The target was a bacterial DUF2147 domain-containing protein: MKKLGLILALMAFSCVSYAQSITEGTWWNEEKTSRVQFYEQGGKMYGKIVWLSEPTENGKPKVDKNNPKEALKSKPLMGLVFLKGFEKDGEKSWEDGTIYDPRNGKTYSSEMTLVSADQLDVRGYIGISLIGRTSEFTRYKGN

The starting design was an 86-residue minibinder: MEKFSVASVEFKMKDKDGEIERKNSLVVIPASQGEYTEEDLKKFIPLFKEYFEKLGYKNVKPLHSKIRILTEEELKEVFKNFEEFQ

Co-folded model of the target and the binder:
């Protein structure tokens, strides 16, 4: 009885070890030109820019100048929510979200996969997820 | 009804100048002639890698792969969007 209870407790600890949520800490984009903070809202996952390697242009904050909506072109890139509405699909994947690319003003369907504790693959695609572009985000560890 | 088995692999690589490039690669067969499996996909990856290396690319790494059965209409959409990610 007591030995069986101990085994069960160890198995429970093993299950909890996967709880390194992507919302804990921040993530480098692949190019290491930005850091991204993930957060949940309304049962869905979102991602926003919280750091930029080049936060200014001509002495002013960089803005979302390629946004298709004129009223949004003057909004700063800092704080931009560019990953939106992902639904969790299992323990290590999220689907049915979107990724907005401020470099070209386009929005793509998106999915994400936690490949390891420190690597999150963020993929943008059009239509069926056969053709797309994967960006390898890595966990920020303070440097 | 016409169906196709499609396997895709996205690669990251460096060109001769060291610039990062990404390429999506597809293989397609009518489903009546056979359907790709995960084992087939594992065999396709080194073949695509060898092809890109013979063209002079380096550090060829698979990033994503998928197998789907598509209708002809769905397959046309895939090809229509192909250039967006090449």
């Amino acid at each position: 009885m007591k030995k069986l209870g101990l085994i069960l407790a160890l198995m429970a600890f093993s299950c909890v070890s996967y709880a390194q949520s992507i919302t804990e800490g921040t993530w480098w984009n692949e190019e290491k030109t930005s850091r991204v903070q993930f957060y949940e809202q309304g049962g869905k996952m979102y991602g926003k820019i919280v750091w930029l390697s080049e936060p200014t242009e001509n002495g002013k904050p960089k803005v979302d100048k390629n946004n298709p909506k004129e009223a949004l072109k003057s909004k700063p890139l800092m704080g931009l929510v560019f990953l939106k509405g992902f639904e969790k699909d299992g323990e290590k994947s999220w689907e049915d979200g979107t990724i907005y690319d401020p470099r070209n003003g386009k929005t793509y369907s998106s999915e994400m996969t936690l490949v390891s504790a420190d690597q999150l693959d963020v993929r943008g695609y059009i239509g069926i997820s056969l053709i797309g572009r994967t960006s390898e985000f890595t966990r920020y560890k303070g440097n | 009804m016409e169906k196709f088995s499609v396997a895709s692999v996205e690669f990251k690589m460096k060109d001769k100048d060291g610039e990062i490039e990404r390429k999506n690669s597809l293989v397609v067969i009518p489903a009546s002639q056979g359907e790709y499996t995960e084992e087939d996909l594992k065999k396709f990856i080194p073949l695509f890698k060898e092809y890109f290396e013979k063209l002079g690319y380096k550090n060829v790494k698979p990033l994503h792969s998928k197998i789907r059965i598509l209708t002809e209409e769905e397959l046309k959409e895939v090809f229509k969007n192909f250039e967006e990610f090449q």

The site on the target combined strands bearing Lys106, Tyr108, Glu111, Arg123, Arg133, Thr134 and Glu136 with a hydrophobic loop containing Ile126, Ile128, Leu130 and Ile131. Glu30 lay in another loop. The binder met this surface with three strands and its second helix.

Every structure and binding outcome here was computed, not measured. Each trial mutated the reference, meaning the best binder so far, which changed only when a variant outperformed it.

## Trial 1: Lys61 and Glu84

We begin with lysine 61 to glutamate and glutamate 84 to glutamine. Lys61, on strand 3, formed a salt bridge with target Glu136. Glu84, on helix 2, paired with target Lys106, hydrogen-bonded to Tyr108 and touched Ile126. This variant was predicted to bind far less tightly than the reference, with no reliable docking position. Losing two salt bridges probably hurt, though the mutations' shares could not be separated.

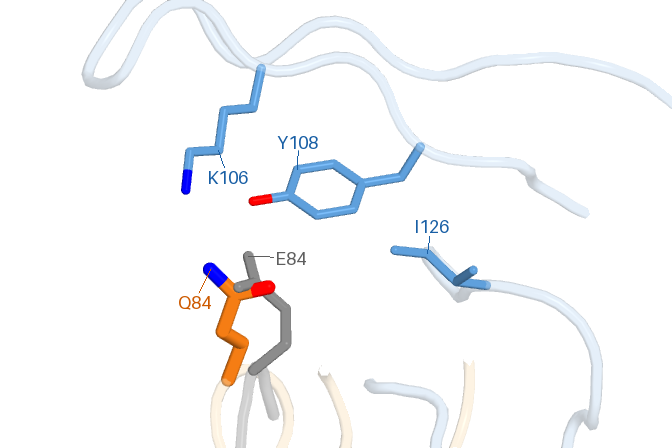
Glutamate 84 to glutamine near target Lys106, Tyr108 and Ile126, with the old side chain gray, the new one orange and the target's residues blue. Throughout, dashed lines are the polar contacts of just the one model drawn; the description keeps to bonds found in a majority of the models.

## Trial 2: Val78

Valine 78 to glutamate changed a helix 2 residue resting on target Ile131. The modelled grip loosened drastically, leaving the binder's placement uncertain. A carboxylate against the hydrophobic loop would probably shed water without gaining a partner.

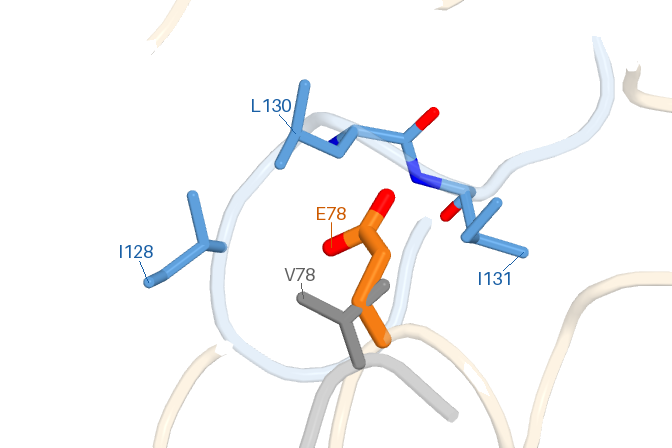
Valine 78 to glutamate, overlaid on the reference pose, with target Ile128, Leu130 and Ile131.

## Trial 3: Ser8 and Phe85

Next came serine 8 to arginine and phenylalanine 85 to leucine. Ser8, on strand 1, hydrogen-bonded to the backbone of target Leu130. Phe85, on helix 2, nestled among target Tyr108, Gly124 through Ile126, and Ile131 through Arg133. Carrying both mutations, the binder was predicted to bind much worse and had no dependable pose. Arginine may have crowded the loop, or leucine may have underfilled the space left by the ring.

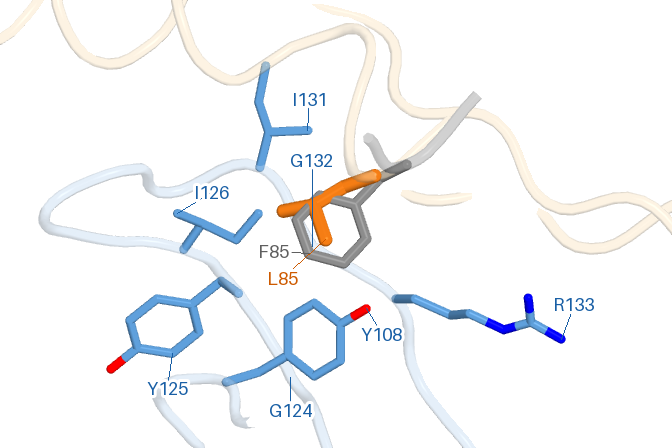
Phenylalanine 85 to leucine, with target residues including Tyr108, Ile126, Ile131 and Arg133.

## Trial 4: Phe82

Phenylalanine 82 to leucine altered another helix 2 contact with target Ile131. Predicted affinity was maintained, and the reference stayed. Leucine still lay against Ile131, suggesting that this contact did not need an aromatic ring.

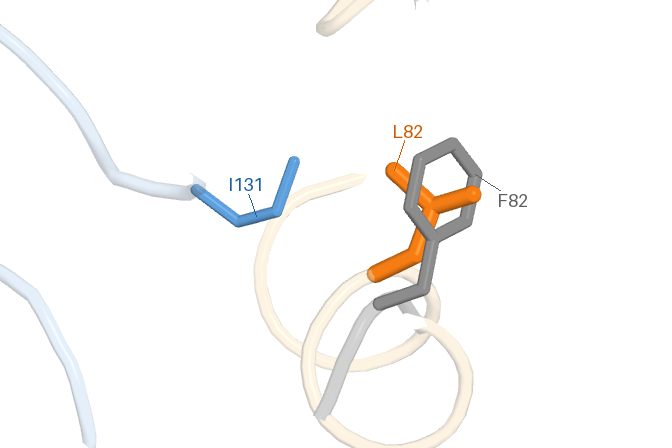
Phenylalanine 82 to leucine beside target Ile131.

## Trial 5: His64

Histidine 64 to phenylalanine replaced a strand 3 residue that hydrogen-bonded to target Glu111 and Arg123. The mutation was predicted to benefit binding and entered the reference. Phenylalanine gave up both hydrogen bonds but kept the packing against Arg123. An aromatic face can lie favorably along an arginine, which perhaps outweighed those polar bonds.

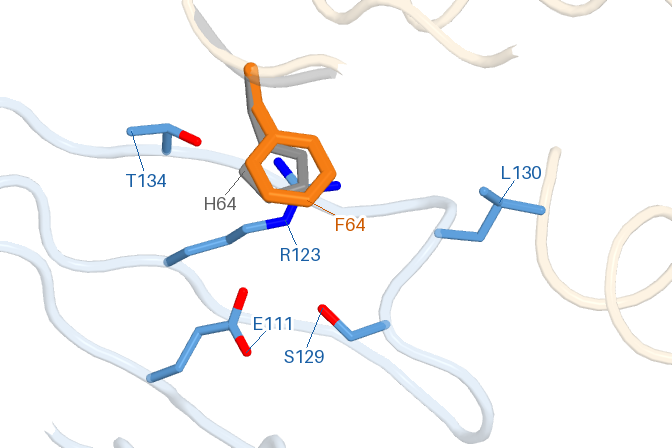
Histidine 64 to phenylalanine, with target residues including Glu111 and Arg123.

## Trial 6: Arg22

Arginine 22 to lysine came on strand 2. The arginine formed a salt bridge with target Glu30, hydrogen-bonded to the Thr134 backbone and lay against the like-charged Arg133. Taken alone, the mutation gave far weaker predicted binding than the reference, and no convincing complex. Since lysine preserved the charge, the contacts offered no clear explanation.

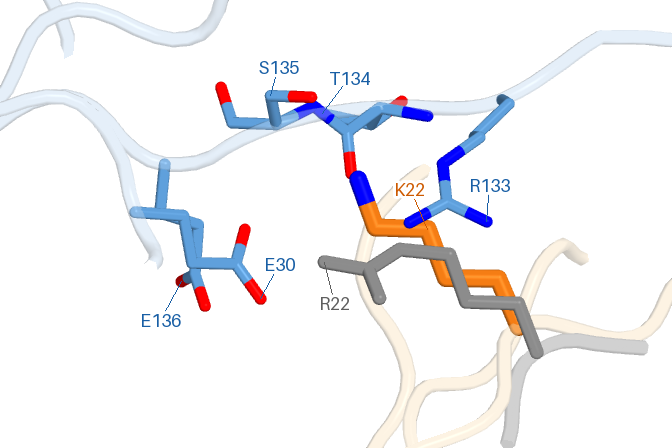
Arginine 22 to lysine, overlaid on the reference pose, with target Glu30 and Arg133 through Glu136.

## Trial 7: Lys61

Lysine 61 to leucine changed the strand 3 partner of target Glu136. The computed grip loosened. Leucine found no lasting contact, and binder Lys12 also lost its salt bridge to target Glu30. This acidic edge of the site seemed to prefer a positive side chain.

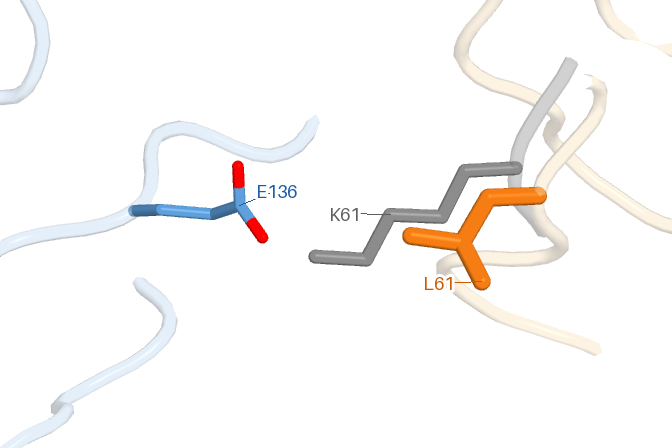
Lysine 61 to leucine near target Glu136.

## Trial 8: Glu10

Glutamate 10 to valine came on strand 1. Glu10 paired with target Arg123, touched Arg133 and hydrogen-bonded to both the backbone and side chain of Thr134. Carrying valine, the binder was expected to bind far worse, and could not be placed reliably. A short hydrocarbon could supply none of those polar bonds, which likely explained the loss.

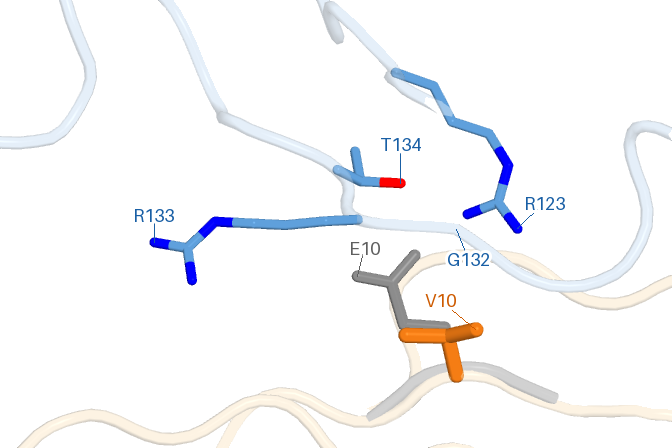
Glutamate 10 to valine, overlaid on the reference pose, with target Arg123 and Gly132 through Thr134.

## Trial 9: Glu10 and Lys66

Glutamate 10 to arginine was combined with lysine 66 to glutamate. Glu10 bridged to target Arg123, while Lys66, on strand 3, leaned on target Leu130. Predicted affinity decreased sharply, with no trustworthy pose. Placing a positive charge near two target arginines was a plausible cause, although the second reversal may have contributed.

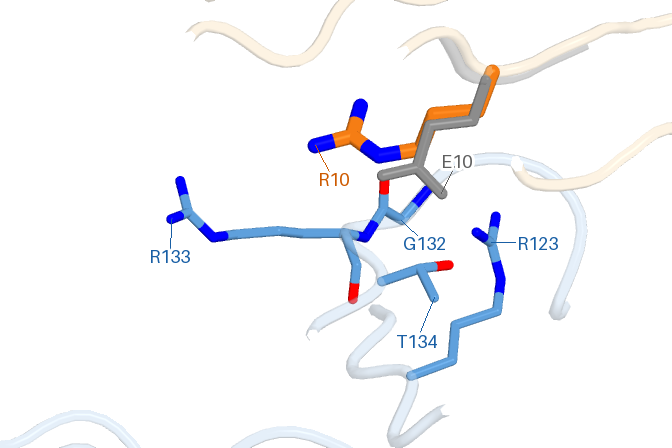
Glutamate 10 to arginine, overlaid on the reference pose, with target Arg123 and Gly132 through Thr134.

## Trial 10: Arg22 and Phe85

Here arginine 22 to glutamate accompanied phenylalanine 85 to tryptophan. Arg22 paired with target Glu30, and Phe85 sat between target Tyr108 and the hydrophobic loop. The pair was predicted to be highly detrimental, leaving the docking unresolved. Glutamate could have repelled Glu30, and tryptophan could have been too bulky, but neither was tested alone.

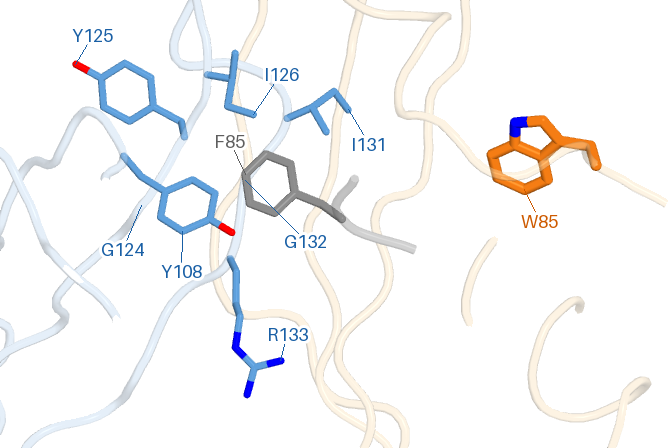
Phenylalanine 85 to tryptophan, overlaid on the reference pose, with target residues including Tyr108, Ile126 and Ile131.

## Trial 11: Arg68 and Phe82

Arginine 68 to glutamine came with phenylalanine 82 to leucine. Arg68, on strand 3, rested on target Leu130, and Phe82 on target Ile131. The variant was predicted to bind more tightly and became the reference. Gln68 only grazed target Ile128 and Leu130, Leu82 kept its contact, and binder Lys66 gained a hydrogen bond to target Ser129. Leu82 had been neutral earlier, so removing a charge beside the hydrophobic loop may have helped, though Gln68 was never isolated.

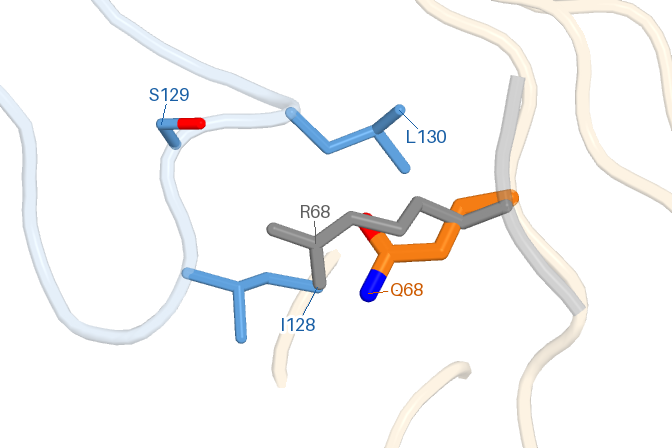
Arginine 68 to glutamine beside target Ile128, Ser129 and Leu130.

## Trial 12: Lys23 and Glu77

Lysine 23 to leucine was paired with glutamate 77 to glutamine. Lys23, on strand 2, had no persistent target contact, and Glu77, on helix 2, just brushed target Gly127. The modelled grip neither tightened nor loosened, so neither mutation was kept. Leu23 stayed clear, Gln77 skimmed target Ile126, and binder Asn81 shifted its packing from target Ile126 to Ile131. Both positions were probably too peripheral to matter much.

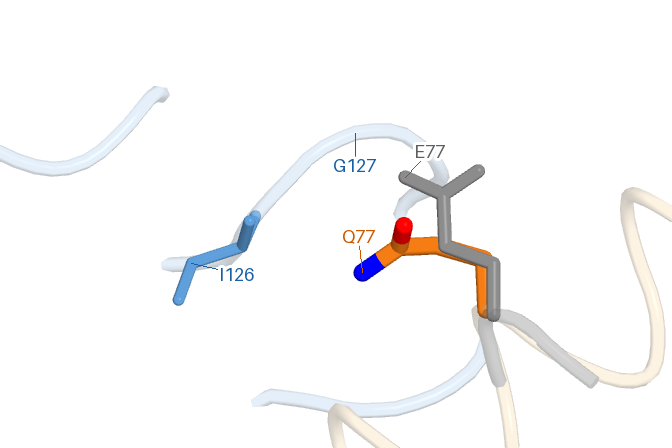
Glutamate 77 to glutamine near target Ile126 and Gly127.

## Trial 13: Leu63 and Gln68

Leucine 63 to lysine and glutamine 68 to methionine both fell on strand 3. Leu63 lay against target Thr134 and Glu136, while Gln68 lightly touched the hydrophobic loop. Carrying the pair, the binder was predicted to bind much worse, without a credible pose. Lysine may have disrupted the packing on Thr134 despite the nearby acids, but methionine could not be ruled out.

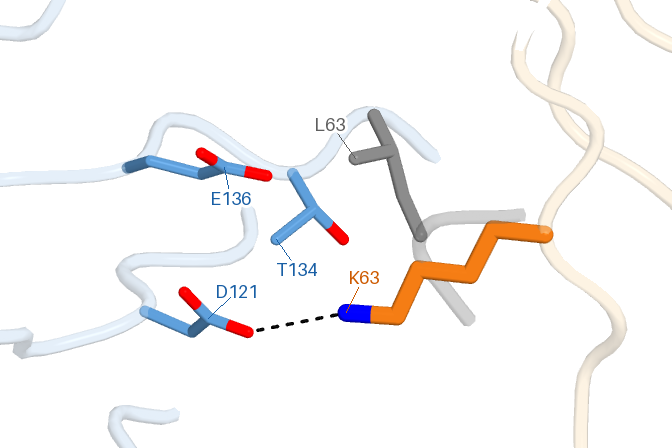
Leucine 63 to lysine near target Asp121, Thr134 and Glu136.

## Trial 14: Leu70

Leucine 70 to glutamine changed a strand 3 contact with target Ile128. Computed affinity decreased. Gln70 touched target Leu130 instead, and binder Val78 also lost Ile128, although binder Asn81 picked up target Ile131. A polar amide apparently covered this part of the loop less well than leucine.

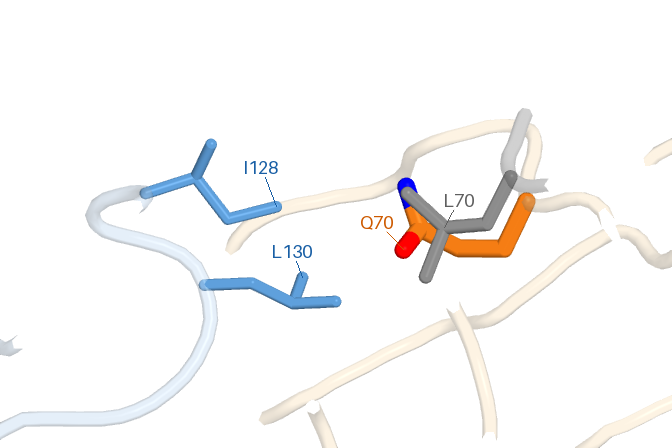
Leucine 70 to glutamine beside target Ile128 and Leu130.

## Trial 15: Lys61 and Glu74

Lysine 61 to arginine was joined by glutamate 74 to glutamine. Lys61 paired with target Glu136, whereas Glu74, on helix 2, had no regular partner on the target. Together they were predicted to benefit binding, and both were carried forward. Arg61 retained the salt bridge, and Gln74 now lay against target Ile128. The gain could have come from arginine's broader charged group, from a neutral residue approaching the loop more easily, or from both.

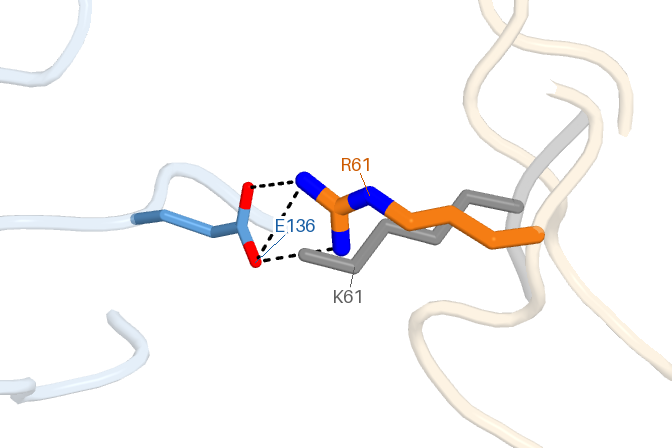
Lysine 61 to arginine near target Glu136.

## Trial 16: Arg22

Arginine 22 to tyrosine revisited the residue touching target Glu30, Arg133 and Thr134. The variant was expected to bind about as tightly as the reference and was not kept. Tyrosine hydrogen-bonded to Glu30 and lay against Arg133, but lost the bond to the Thr134 backbone. Relief from the like charge beside Arg133 perhaps offset the lost bonds.

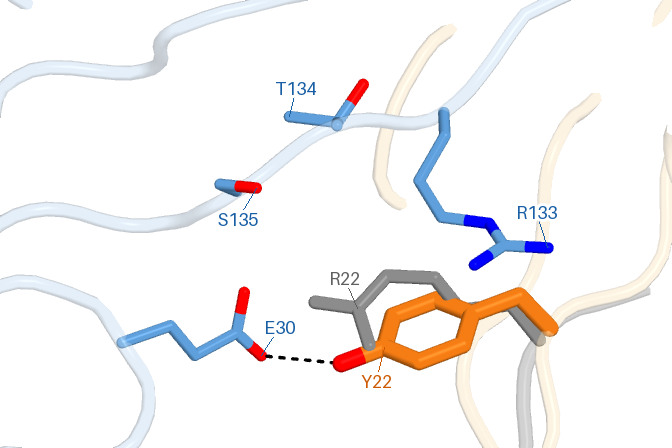
Arginine 22 to tyrosine, with target Glu30 and Arg133 through Ser135.

## Trial 17: Arg22

Arginine 22 to lysine returned, with the arginine still contacting target Glu30, Arg133 and Thr134. This time the predicted grip tightened, and lysine joined the reference. It kept the salt bridge and backbone hydrogen bond, and stayed near Arg133 without packing against it. The contacts did not explain the reversal from trial 6. The binder had since changed at positions 61, 68, 74 and 82, so the effect may have depended on that background.

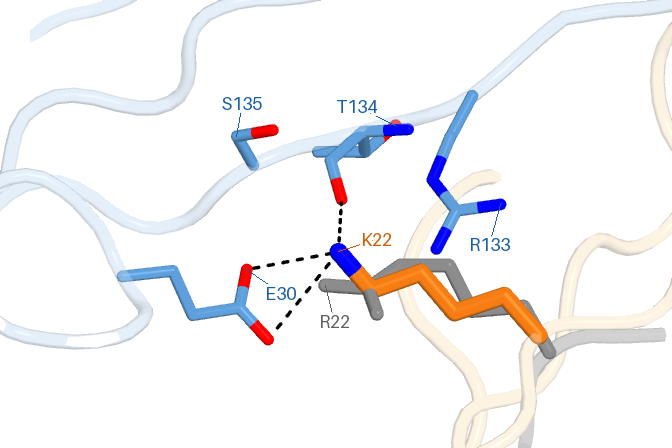
Arginine 22 to lysine, with target Glu30 and Arg133 through Ser135.

## Trial 18: Phe64

Phenylalanine 64 to glutamate replaced the ring lying on target Arg123. Carrying glutamate, the binder was predicted to bind worse, and the reference stood. Glu64 still touched Arg123 but sat near target Glu111, where repulsion was likely. Binder Lys66 traded its hydrogen bond to target Ser129 for a salt bridge with Glu111. Binder Leu70 lost target Ile128, and binder Glu84 lost its hydrogen bond to target Tyr108.

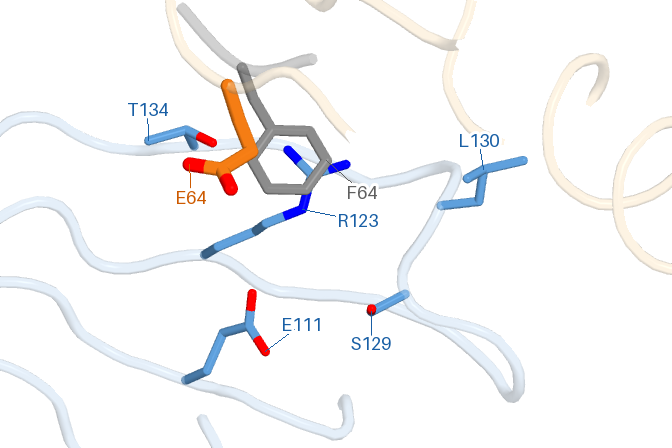
Phenylalanine 64 to glutamate, with target residues including Glu111, Arg123 and Ser129.

## The resulting binder

The best design came from trial 17: MEKFSVASVEFKMKDKDGEIEKKNSLVVIPASQGEYTEEDLKKFIPLFKEYFEKLGYKNVRPLFSKIQILTEEQLKEVFKNLEEFQ

It carried Lys22, Arg61, Phe64, Gln68, Gln74 and Leu82. Its interface was modelled with confidence, and its predicted binding was far better than that of the starting design.

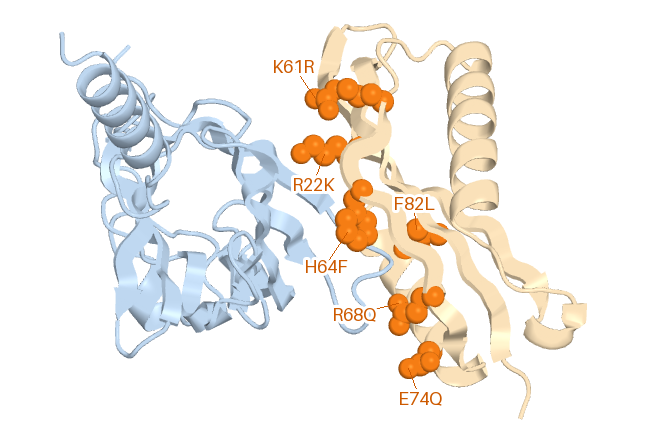
The whole final complex, with the target pale blue, the binder pale orange and the side chains that differ from the start as orange spheres.

So what did this target want? The predictions favored nonpolar cover for its Ile126 to Ile131 loop, supplied by binder Val6, Leu26, Leu70, Val78, Leu82 and Phe85, with neutral glutamines at 68 and 74 along the margin. Along the target's strands, they favored binder Glu10 bonding to Arg123 and Thr134, and an aromatic ring at 64 against Arg123. Positive side chains at binder positions 12, 22 and 61 met target Glu30 and Glu136, although position 22 also accepted tyrosine and its response to lysine varied with the background.

The predictions argued against an acid at binder position 64 or 78, a polar residue at 70, and hydrocarbons in place of the charges at 10 and 61. They also favored leaving binder Ser8, Leu63, Lys66, Glu84 and Phe85 alone, though that evidence came only from paired mutations.